Scientist: How does a binder grip a surface where charges of both signs lie among hydrophobic side chains? That is the problem posed by this response regulator transcription factor from Actinomycetes, and our binder is a nanobody.

The target sequence is: MRAVTRGKRADPGILEQLAPREREVLAAIGRGYDNAEIGERLFISPATARTYVGRLLTKLEARDRARLIVIAHASGLLDAEAPFPGE

The starting nanobody is: QVQLQESGGGLVQAGGSLRLSCAASGRPLIDYDVGWFRQAPGKEREFVAAIRSDDDAANYADSVKGRFTISRDNAKNTVYLQMNSLKPEDTAVYYCAAKKIGYGRPSPIYWGQGTQVTVSS

Backbone model:
């Protein structure tokens, strides 16, 4: 049965290495937000959003933002119906 | 649901100071990231400052860094924006907003009605 999902895609451990705010930024990237939109949604400056994007590129060994979008979708972060942590 | 009410806006000369207040009801603000945004006529709303729920870390737009200070008073369920060295370009409607950490999922943002700040030269 191919229904078995490895952490919602190919790399179930990728989210564990991310701080909570890094996960929020990665999810926003996956939703197609630019740095200004990330800042508005996550209550950080666009400059701070840019810094998080750079950290994500390095930490996740992604060559560009397009790769981060792919990773966000593959990781399962974008499941709108998953419960909030700690609830 | 959290309800937010801004106050403290007004008219001030360039170089002056104002303190904005964002008082909350319905929920304790300690559980929320709280931010200030502003919108000048004909411009898009922009981020000004925010204070995080989990560690009280503050984040500022480059245009206000060093002049504005955000702080939280949990006993009064209120967040403040101290605005010093005001410039005419700070003229805008200032909005308080609150949200919980979404941990990668969308979370609703609750907005106040806004308070006008006008800085005359």
């Amino acid at each position: 049965m191919r229904a078995v999902t490895r952490g919602k895609r190919a790399d179930p451990g990728i989210l564990e290495q991310l701080a909570p705010r890094e996960r929020e930024v990665l999810a926003a990237i996956g939703r197609g937000y630019d740095n200004a939109e990330i800042g508005e949604r996550l209550f950080i400056s666009p400059a701070t959003a840019r810094t998080y994007v750079g950290r994500l590129l390095t930490k996740l060994e992604a060559r560009d933002r397009a790769r981060l979008i792919v990773i966000a979708h593959a990781s399962g972060l974008l499941d709108a119906e998953a419960p909030f942590p700690g609830e | 649901q959290v309800q937010l009410q801004e106050s403290g806006g007004g008219l001030v000369q360039a170089g002056g100071s104002l303190r904005l207040s964002c008082a909350a009801s319905g929920r304790p603000l300690i559980d929320y990231d709280v931010g200030w945004f502003r919108q000048a006529p004909g411009k898009e709303r922009e981020f000004v400052a925010a204070i995080r729920s989990d560690d009280d870390a503050a984040n500022y737009a480059d245009s206000v860094k060093g002049r504005f200070t955000i702080s939280r008073d949990n006993a009064k369920n209120t967040v403040y924006l101290q605005m010093n060295s005001l410039k005419p370009e700070d003229t805008a409607v200032y909005y308080c907003a609150a949200k919980k950490i979404g941990y990668g999922r969308p979370s609703p943002i609750y907005w106040g009605q806004g308070t006008q700040v006008t800085v005359s030269s």

Colleague: It has to cover the greasy parts without stranding the charges. Initially, the binder's framework and CDR residues surround target Phe43, CDR1 and CDR2 meet target Arg21, and CDR3 runs past target Glu24, Arg31 and Arg41. Numbering is sequential along each chain, with no antibody scheme. All structures and binding changes here are predictions, not measurements.

Scientist: Taking the best design so far as the parent each time, what does A97P/S107G/I109R in CDR3 do?

Colleague: Predicted binding is reduced, and no reliable pose emerges. In the parent, binder Ala97 and Ile109 lie against target Phe43. Proline constrains the backbone, glycine loosens it, and arginine brings positive charge near target Arg41, so any could be responsible.

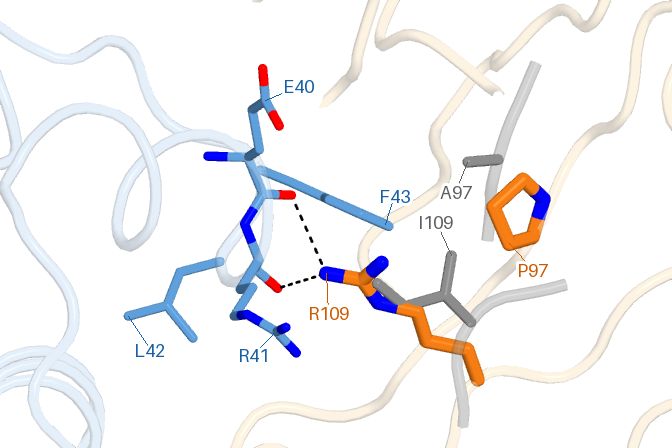
I109R and A97P beside target Arg41 and Phe43, with old side chains gray, new ones orange and target residues blue. The close-ups each come from a single predicted structure, whose polar contacts are dashed; the description keeps to bonds found in a majority of the models.

Scientist: What about S53N/I101Y?

Colleague: It ranks lower. Binder Ile101 touched target Arg21 and Glu24, whereas tyrosine keeps only Glu24, and binder Asn53 finds no lasting partner. Binder Asp54 also loses its salt bridge to Arg21, which may contribute.

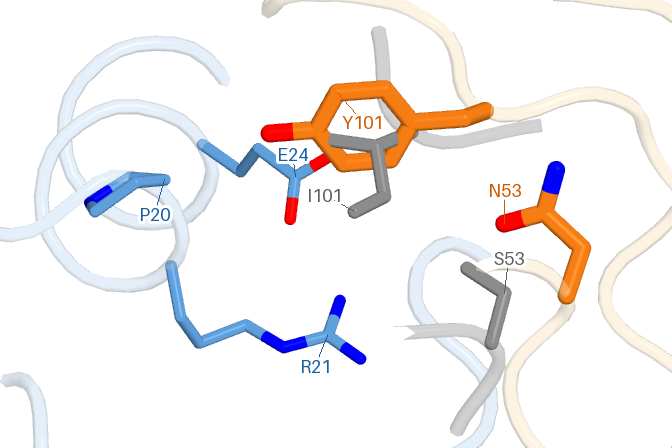
I101Y and S53N with target Pro20, Arg21 and Glu24.

Scientist: And A97V/K99F?

Colleague: That gives a large predicted loss, with no dependable pose. Binder Lys99 paired its charge with target Glu24 while resting against Phe43. Phenylalanine cannot form that salt bridge, and valine may crowd the space beside Phe43.

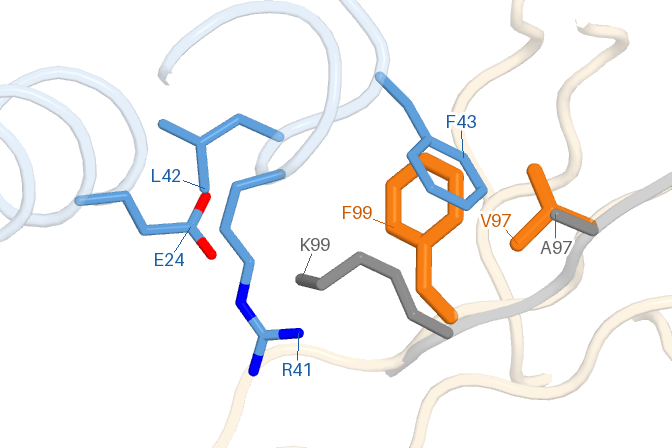
K99F and A97V with target Glu24, Leu42 and Phe43.

Scientist: How does S53W/A98I/P106E fare?

Colleague: It ranks far lower. Binder Pro106 leaned on target Arg31, while binder Ser53 and Ala98 only grazed the target. Added bulk or the loss of proline's rigidity could disturb the loops, but the pose is too uncertain to tell.

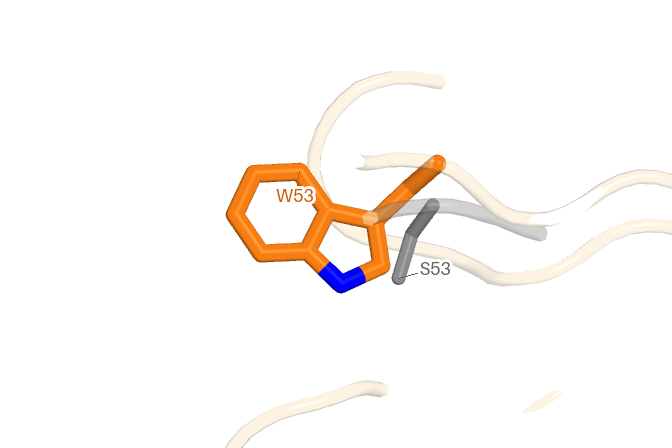
S53W, with no target residue close enough to draw.

Scientist: What happens with V34F/G102Q/I109T?

Colleague: Predicted affinity decreases sharply, again without a trustworthy pose. Binder Gly102 hydrogen-bonded through its backbone to target Glu24, and binder Ile109 covered target Arg41 and Phe43. Threonine offers less hydrophobic surface, and the two larger side chains may fit poorly.

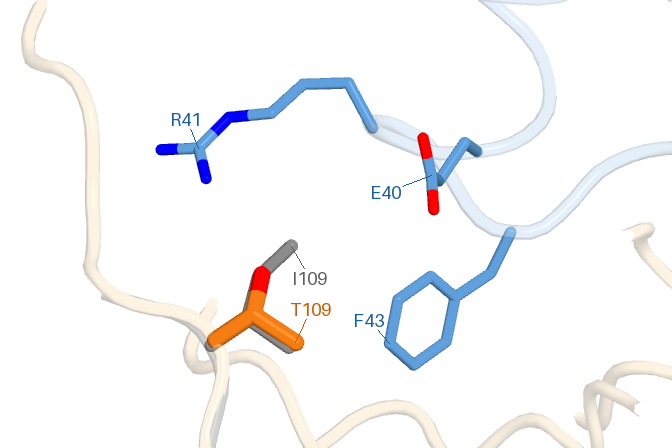
I109T beside target Glu40, Arg41 and Phe43.

Scientist: And K99I/R105V?

Colleague: Predicted binding is greatly reduced, and the binder's placement is uncertain. Isoleucine forfeits binder Lys99's salt bridge to target Glu24. Binder Arg105 reached the target's Ala82 backbone and Phe84 ring, which a short valine probably cannot do.

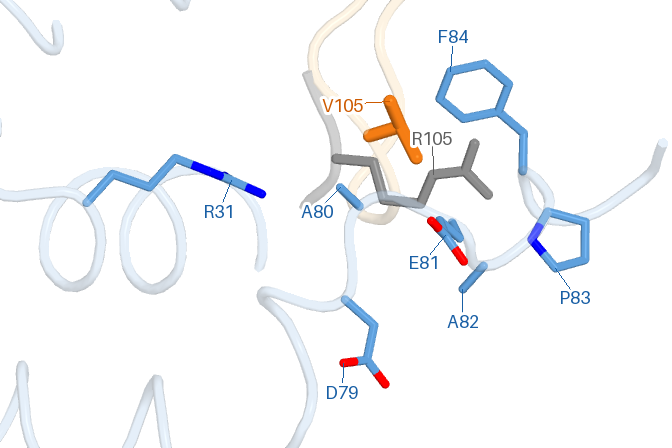
R105V near target Arg31, Ala82 and Phe84.

Scientist: What does R52D/P106D/S107W do?

Colleague: Predicted binding is improved, so this becomes the parent. The pose shifts. Binder Arg52 sat near target Arg21, and aspartate plausibly relieves that repulsion. Binder Asp106 keeps proline's contact with target Arg31, adding a hydrogen bond to target Tyr33 and a salt bridge to Arg41. Binder Trp107 retains the backbone bond to Arg41. The credit cannot be divided among them.

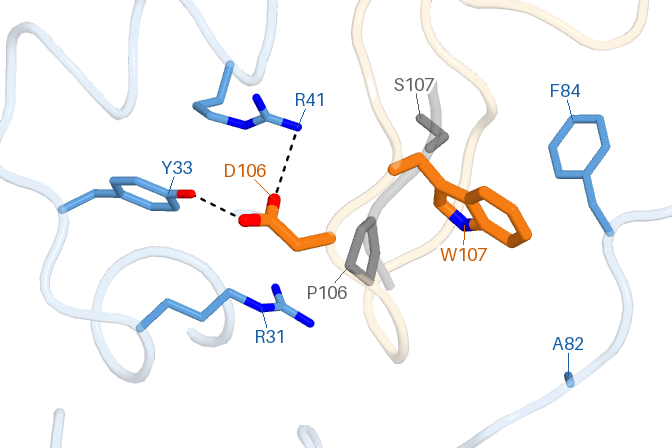
P106D and S107W with target Arg31, Tyr33 and Arg41.

Scientist: From there, what about K100Y/I101L/D106L?

Colleague: Predicted binding is essentially unchanged, and the parent stays. In a shifted pose, binder Leu106 trades aspartate's polar bonds for packing against target Glu24, Ala27 and Ala28, perhaps an even exchange. Binder Tyr100 only brushes target Pro85, and binder Leu101 has no stable partner.

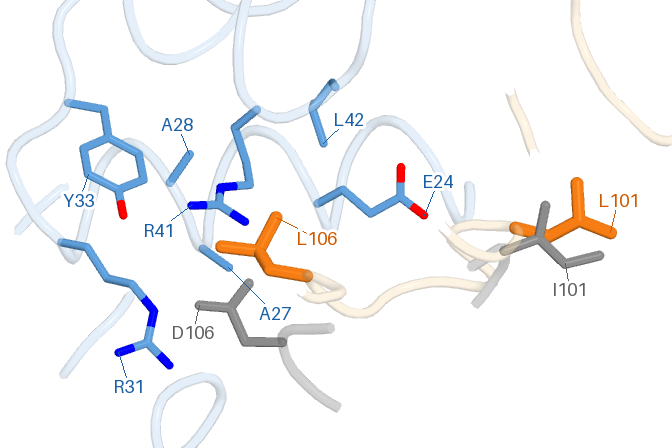
D106L and I101L with target Glu24, Ala27, Ala28 and Arg41.

Scientist: And V34T/D106L/W107S?

Colleague: This one ranks higher and is carried forward. The pose shifts, and binder Leu106 settles on the same helical patch, where small alanines leave room for a branched hydrocarbon. The restored binder Ser107 keeps the backbone bond to target Arg41 and also touches Phe84. Binder Thr34, like valine, only skims target Phe43. Since D106L appears in the previous variant too, its companions evidently matter.

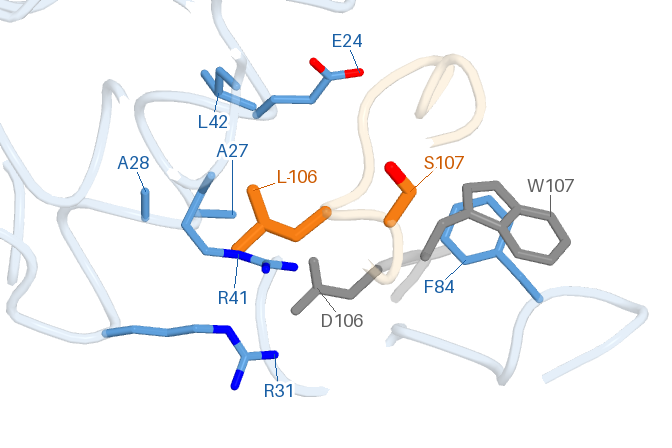
D106L and W107S with target Glu24, Ala27, Ala28, Arg41 and Phe84.

Scientist: How does G104E/S107T compare?

Colleague: It is predicted to impair binding severely. The backbones of binder Tyr103 and Gly104 both lose hydrogen bonds to target Glu24. Glutamate may repel that acid or disfavor a turn that glycine allows. Binder Thr107 still bonds to target Arg41 but leaves Phe84.

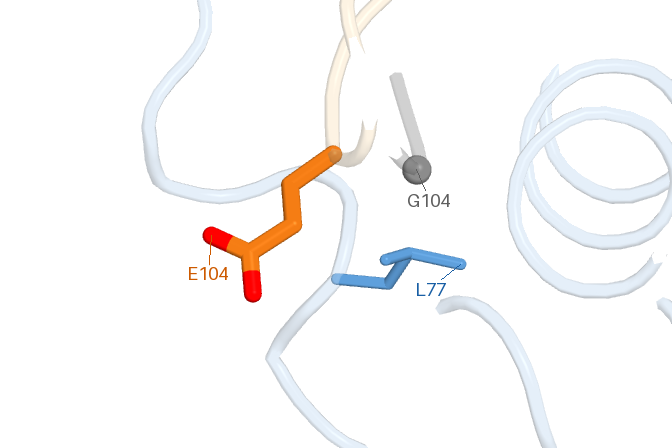
G104E with target Leu77.

Scientist: What about A50M/A98W/G102Y?

Colleague: The predicted loss is large. Binder Met50 meets target Phe43 as alanine did, binder Trp98 remains marginal, and binder Tyr102 gains packing against target Phe84 and Pro85. However, binder Tyr103 loses its backbone bond to target Glu24. The extra bulk may distort the loop, though the contacts explain little of so large a drop.

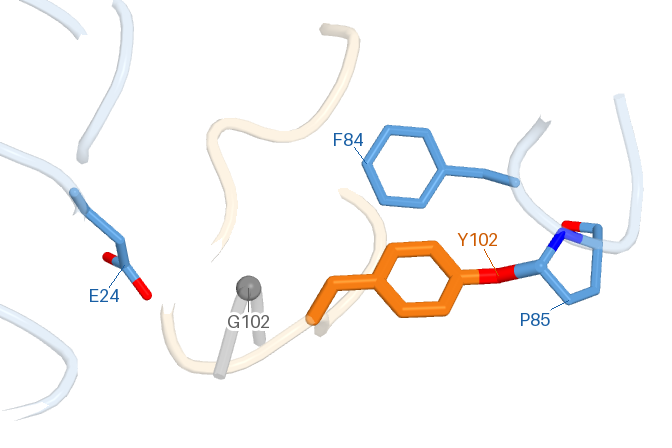
G102Y with target Glu24, Phe84 and Pro85.

Scientist: And N59D/Y110R?

Colleague: Predicted affinity increases, making this the new parent. Both old residues made only glancing contact. In CDR2, binder Asp59 now hydrogen-bonds to the backbone and side chain of target Ser45 and to Thr48. A carboxylate suits these donors at the start of a helix. In CDR3, binder Arg110 forms a salt bridge and a hydrogen bond with the target's terminal Glu87. Either substitution or both could supply the gain.

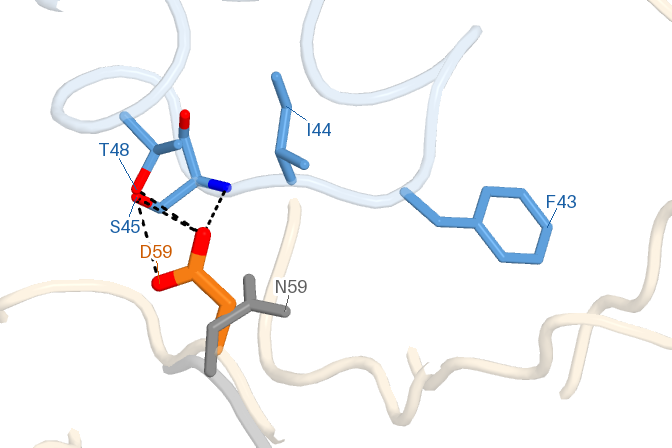
N59D with target Ile44, Ser45 and Thr48.

Scientist: What does D33L/I109M/R110S do?

Colleague: It ranks much lower. The salt bridges from binder Asp33 to target Arg21 and from binder Arg110 to target Glu87 both disappear. Binder Leu33 and Met109 touch target Phe43, but methionine loses isoleucine's contact with Arg41. The new packing apparently cannot replace what is lost.

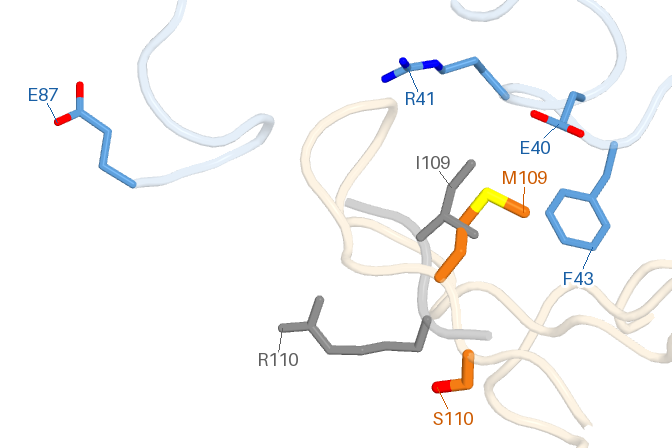
I109M and R110S with target Arg41, Phe43 and Glu87.

Scientist: And D52M/D59N/K100Y?

Colleague: Predicted binding is strongly reduced. Binder Asn59 gives up aspartate's hydrogen bonds to target Ser45 and Thr48. Binder Met52 makes only faint contacts where aspartate had no steady ones. Binder Tyr100 lies against target Phe84 and Pro85 more closely than lysine did, without rescuing the variant.

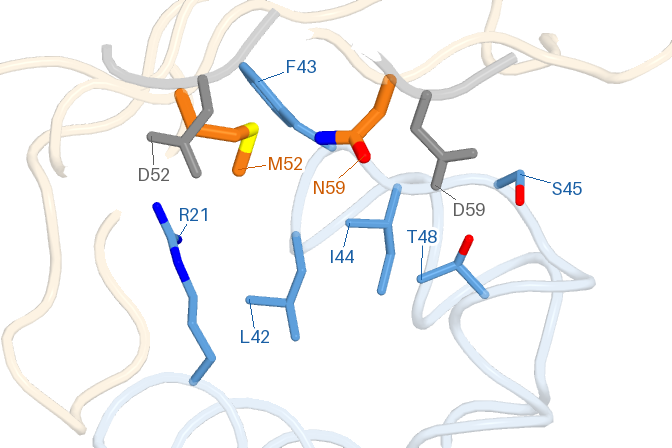
D59N and D52M with target Arg21, Phe43, Ser45 and Thr48.

Scientist: How about K100Y/I101L/Y103W?

Colleague: That is a predicted loss. Binder Trp103 meets target Pro85 but lacks tyrosine's backbone bond to Glu24, and binder Arg105 releases target Ala82. Binder Tyr100 and Leu101 make no persistent contact. The loop seems to exchange polar anchors for less useful packing.

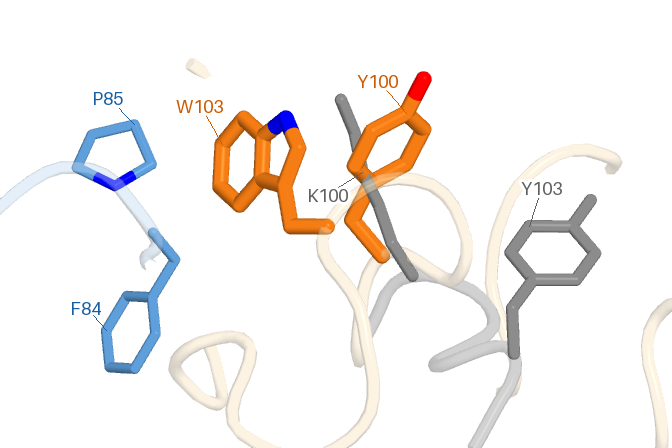
Y103W and K100Y with target Phe84 and Pro85.

Scientist: What happens with R105I/P108F?

Colleague: Predicted affinity stays about level, so the parent is kept. Binder Ile105 leaves the target's Ala82 for the patch around Ala27, Ala28 and Leu42, and binder Phe108 touches target Phe84 as proline did. Meanwhile, the binder loses its backbone bonds to target Glu24 and its salt bridge to Arg21. These changes may roughly cancel.

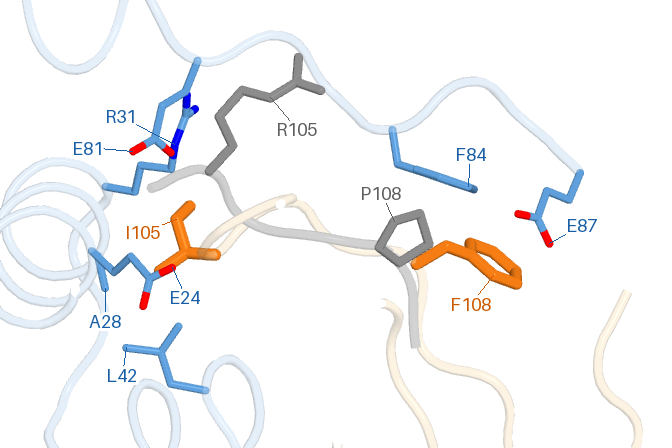
R105I and P108F with target Glu24, Ala28, Leu42 and Phe84.

Scientist: And Y32F/A97R/S107T?

Colleague: Predicted affinity falls steeply. Binder Thr107 loses serine's hold on target Arg41 and Phe84, and binder Gly104 and Leu106 slip off target Glu24. Binder Arg97 still meets target Phe43, while binder Phe32 drops a faint contact with target Glu87. Both variants containing S107T fare badly, but neither isolates it.

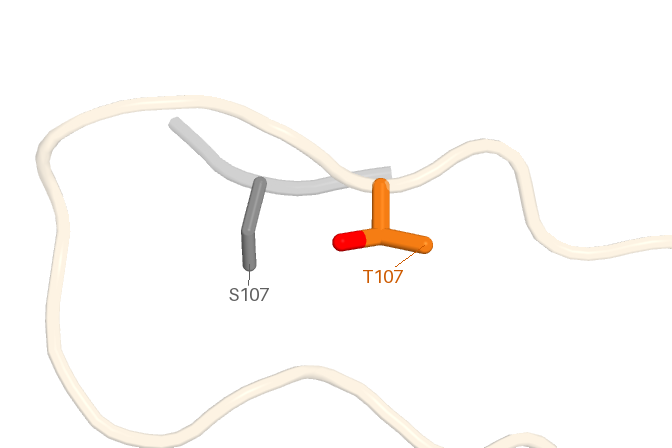
S107T, with no target residue near enough to show.

Scientist: What about L106P/R110Y?

Colleague: Restoring these starting residues is predicted to impair binding. Binder Pro106 fails to cover the target's Ala27 and Ala28 as leucine did, and binder Tyr110 abandons target Glu87. Neighboring bonds to target Glu24 and Ala82 go too, suggesting a wider loosening of CDR3.

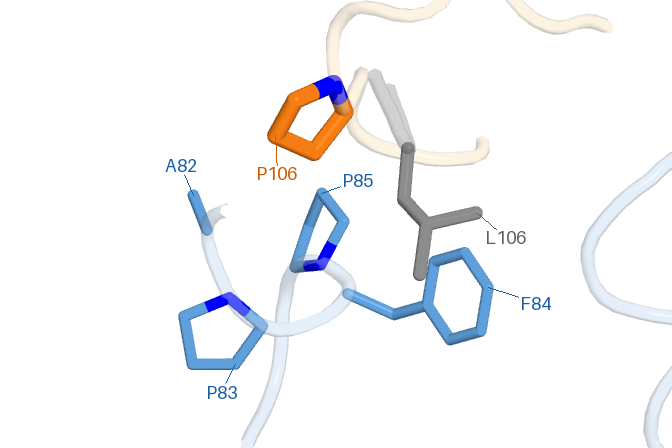
L106P with target Ala82, Pro83, Phe84 and Pro85.

Scientist: And D52M/D59N on its own?

Colleague: It ranks lower. Binder Met52 rests against target Phe43 and Ile44, but binder Asn59 again loses the bonds to target Ser45 and Thr48. Salt bridges rearrange elsewhere, with no net benefit. The loss is smaller than with K100Y included, suggesting that tyrosine adds to the damage in this setting.

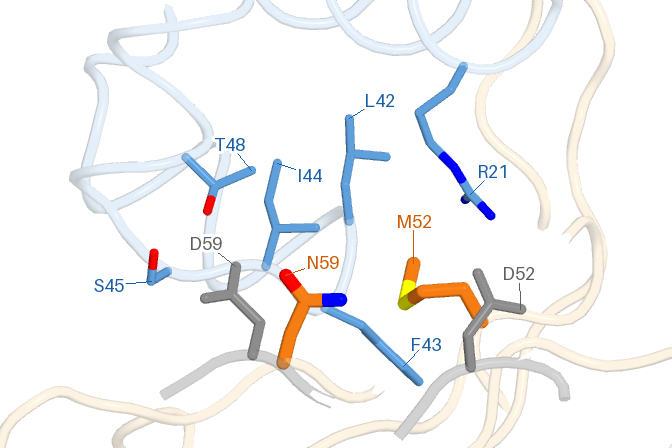
D59N and D52M with target Phe43, Ile44, Ser45 and Thr48.

Scientist: Which design comes out best overall?

Colleague: The parent formed by N59D/Y110R. Relative to the start it carries V34T/R52D/N59D/P106L/Y110R. It ranks far higher, and its interface is predicted with confidence.

Its sequence is: QVQLQESGGGLVQAGGSLRLSCAASGRPLIDYDTGWFRQAPGKEREFVAAIDSDDDAADYADSVKGRFTISRDNAKNTVYLQMNSLKPEDTAVYYCAAKKIGYGRLSPIRWGQGTQVTVSS

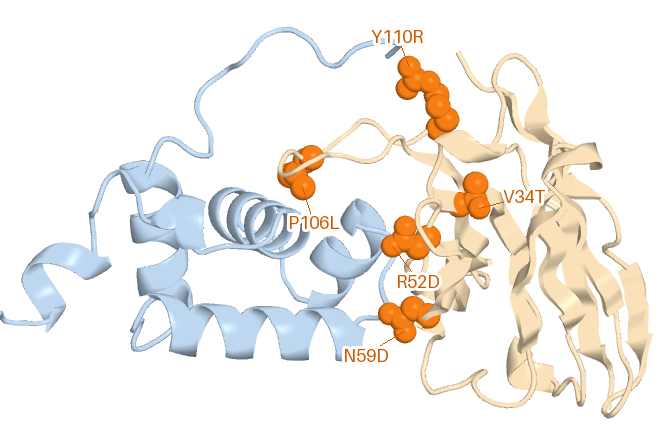
The whole final complex, with the target pale blue, the binder pale orange and side chains that differ from the start as orange spheres.

Scientist: So what does this target want from a binder?

Colleague: The predictions favor a hydrophobic center ringed by matched polar groups. Binder Phe37, Phe47, Ala50, Ala97, Ile109 and the stem of Lys99 enclose target Phe43, while binder Leu106 covers target Ala27 and Ala28. Around them, acids at binder positions 33 and 59 meet target Arg21 and the Ser45 and Thr48 pair, respectively. Binder Arg45 and Arg110 answer target Glu40 and Glu87.

They also favor a CDR3 whose backbone can bond to target Glu24 and Arg41, with glycines at binder positions 102 and 104 and serine at 107. They tend to disfavor enlarging those small residues, crowding Phe43, putting arginine at binder position 52 near target Arg21, or exchanging the outer polar bonds for bulk. Because the substitutions come in groups, these preferences are inferences about combinations, and real binding remains untested.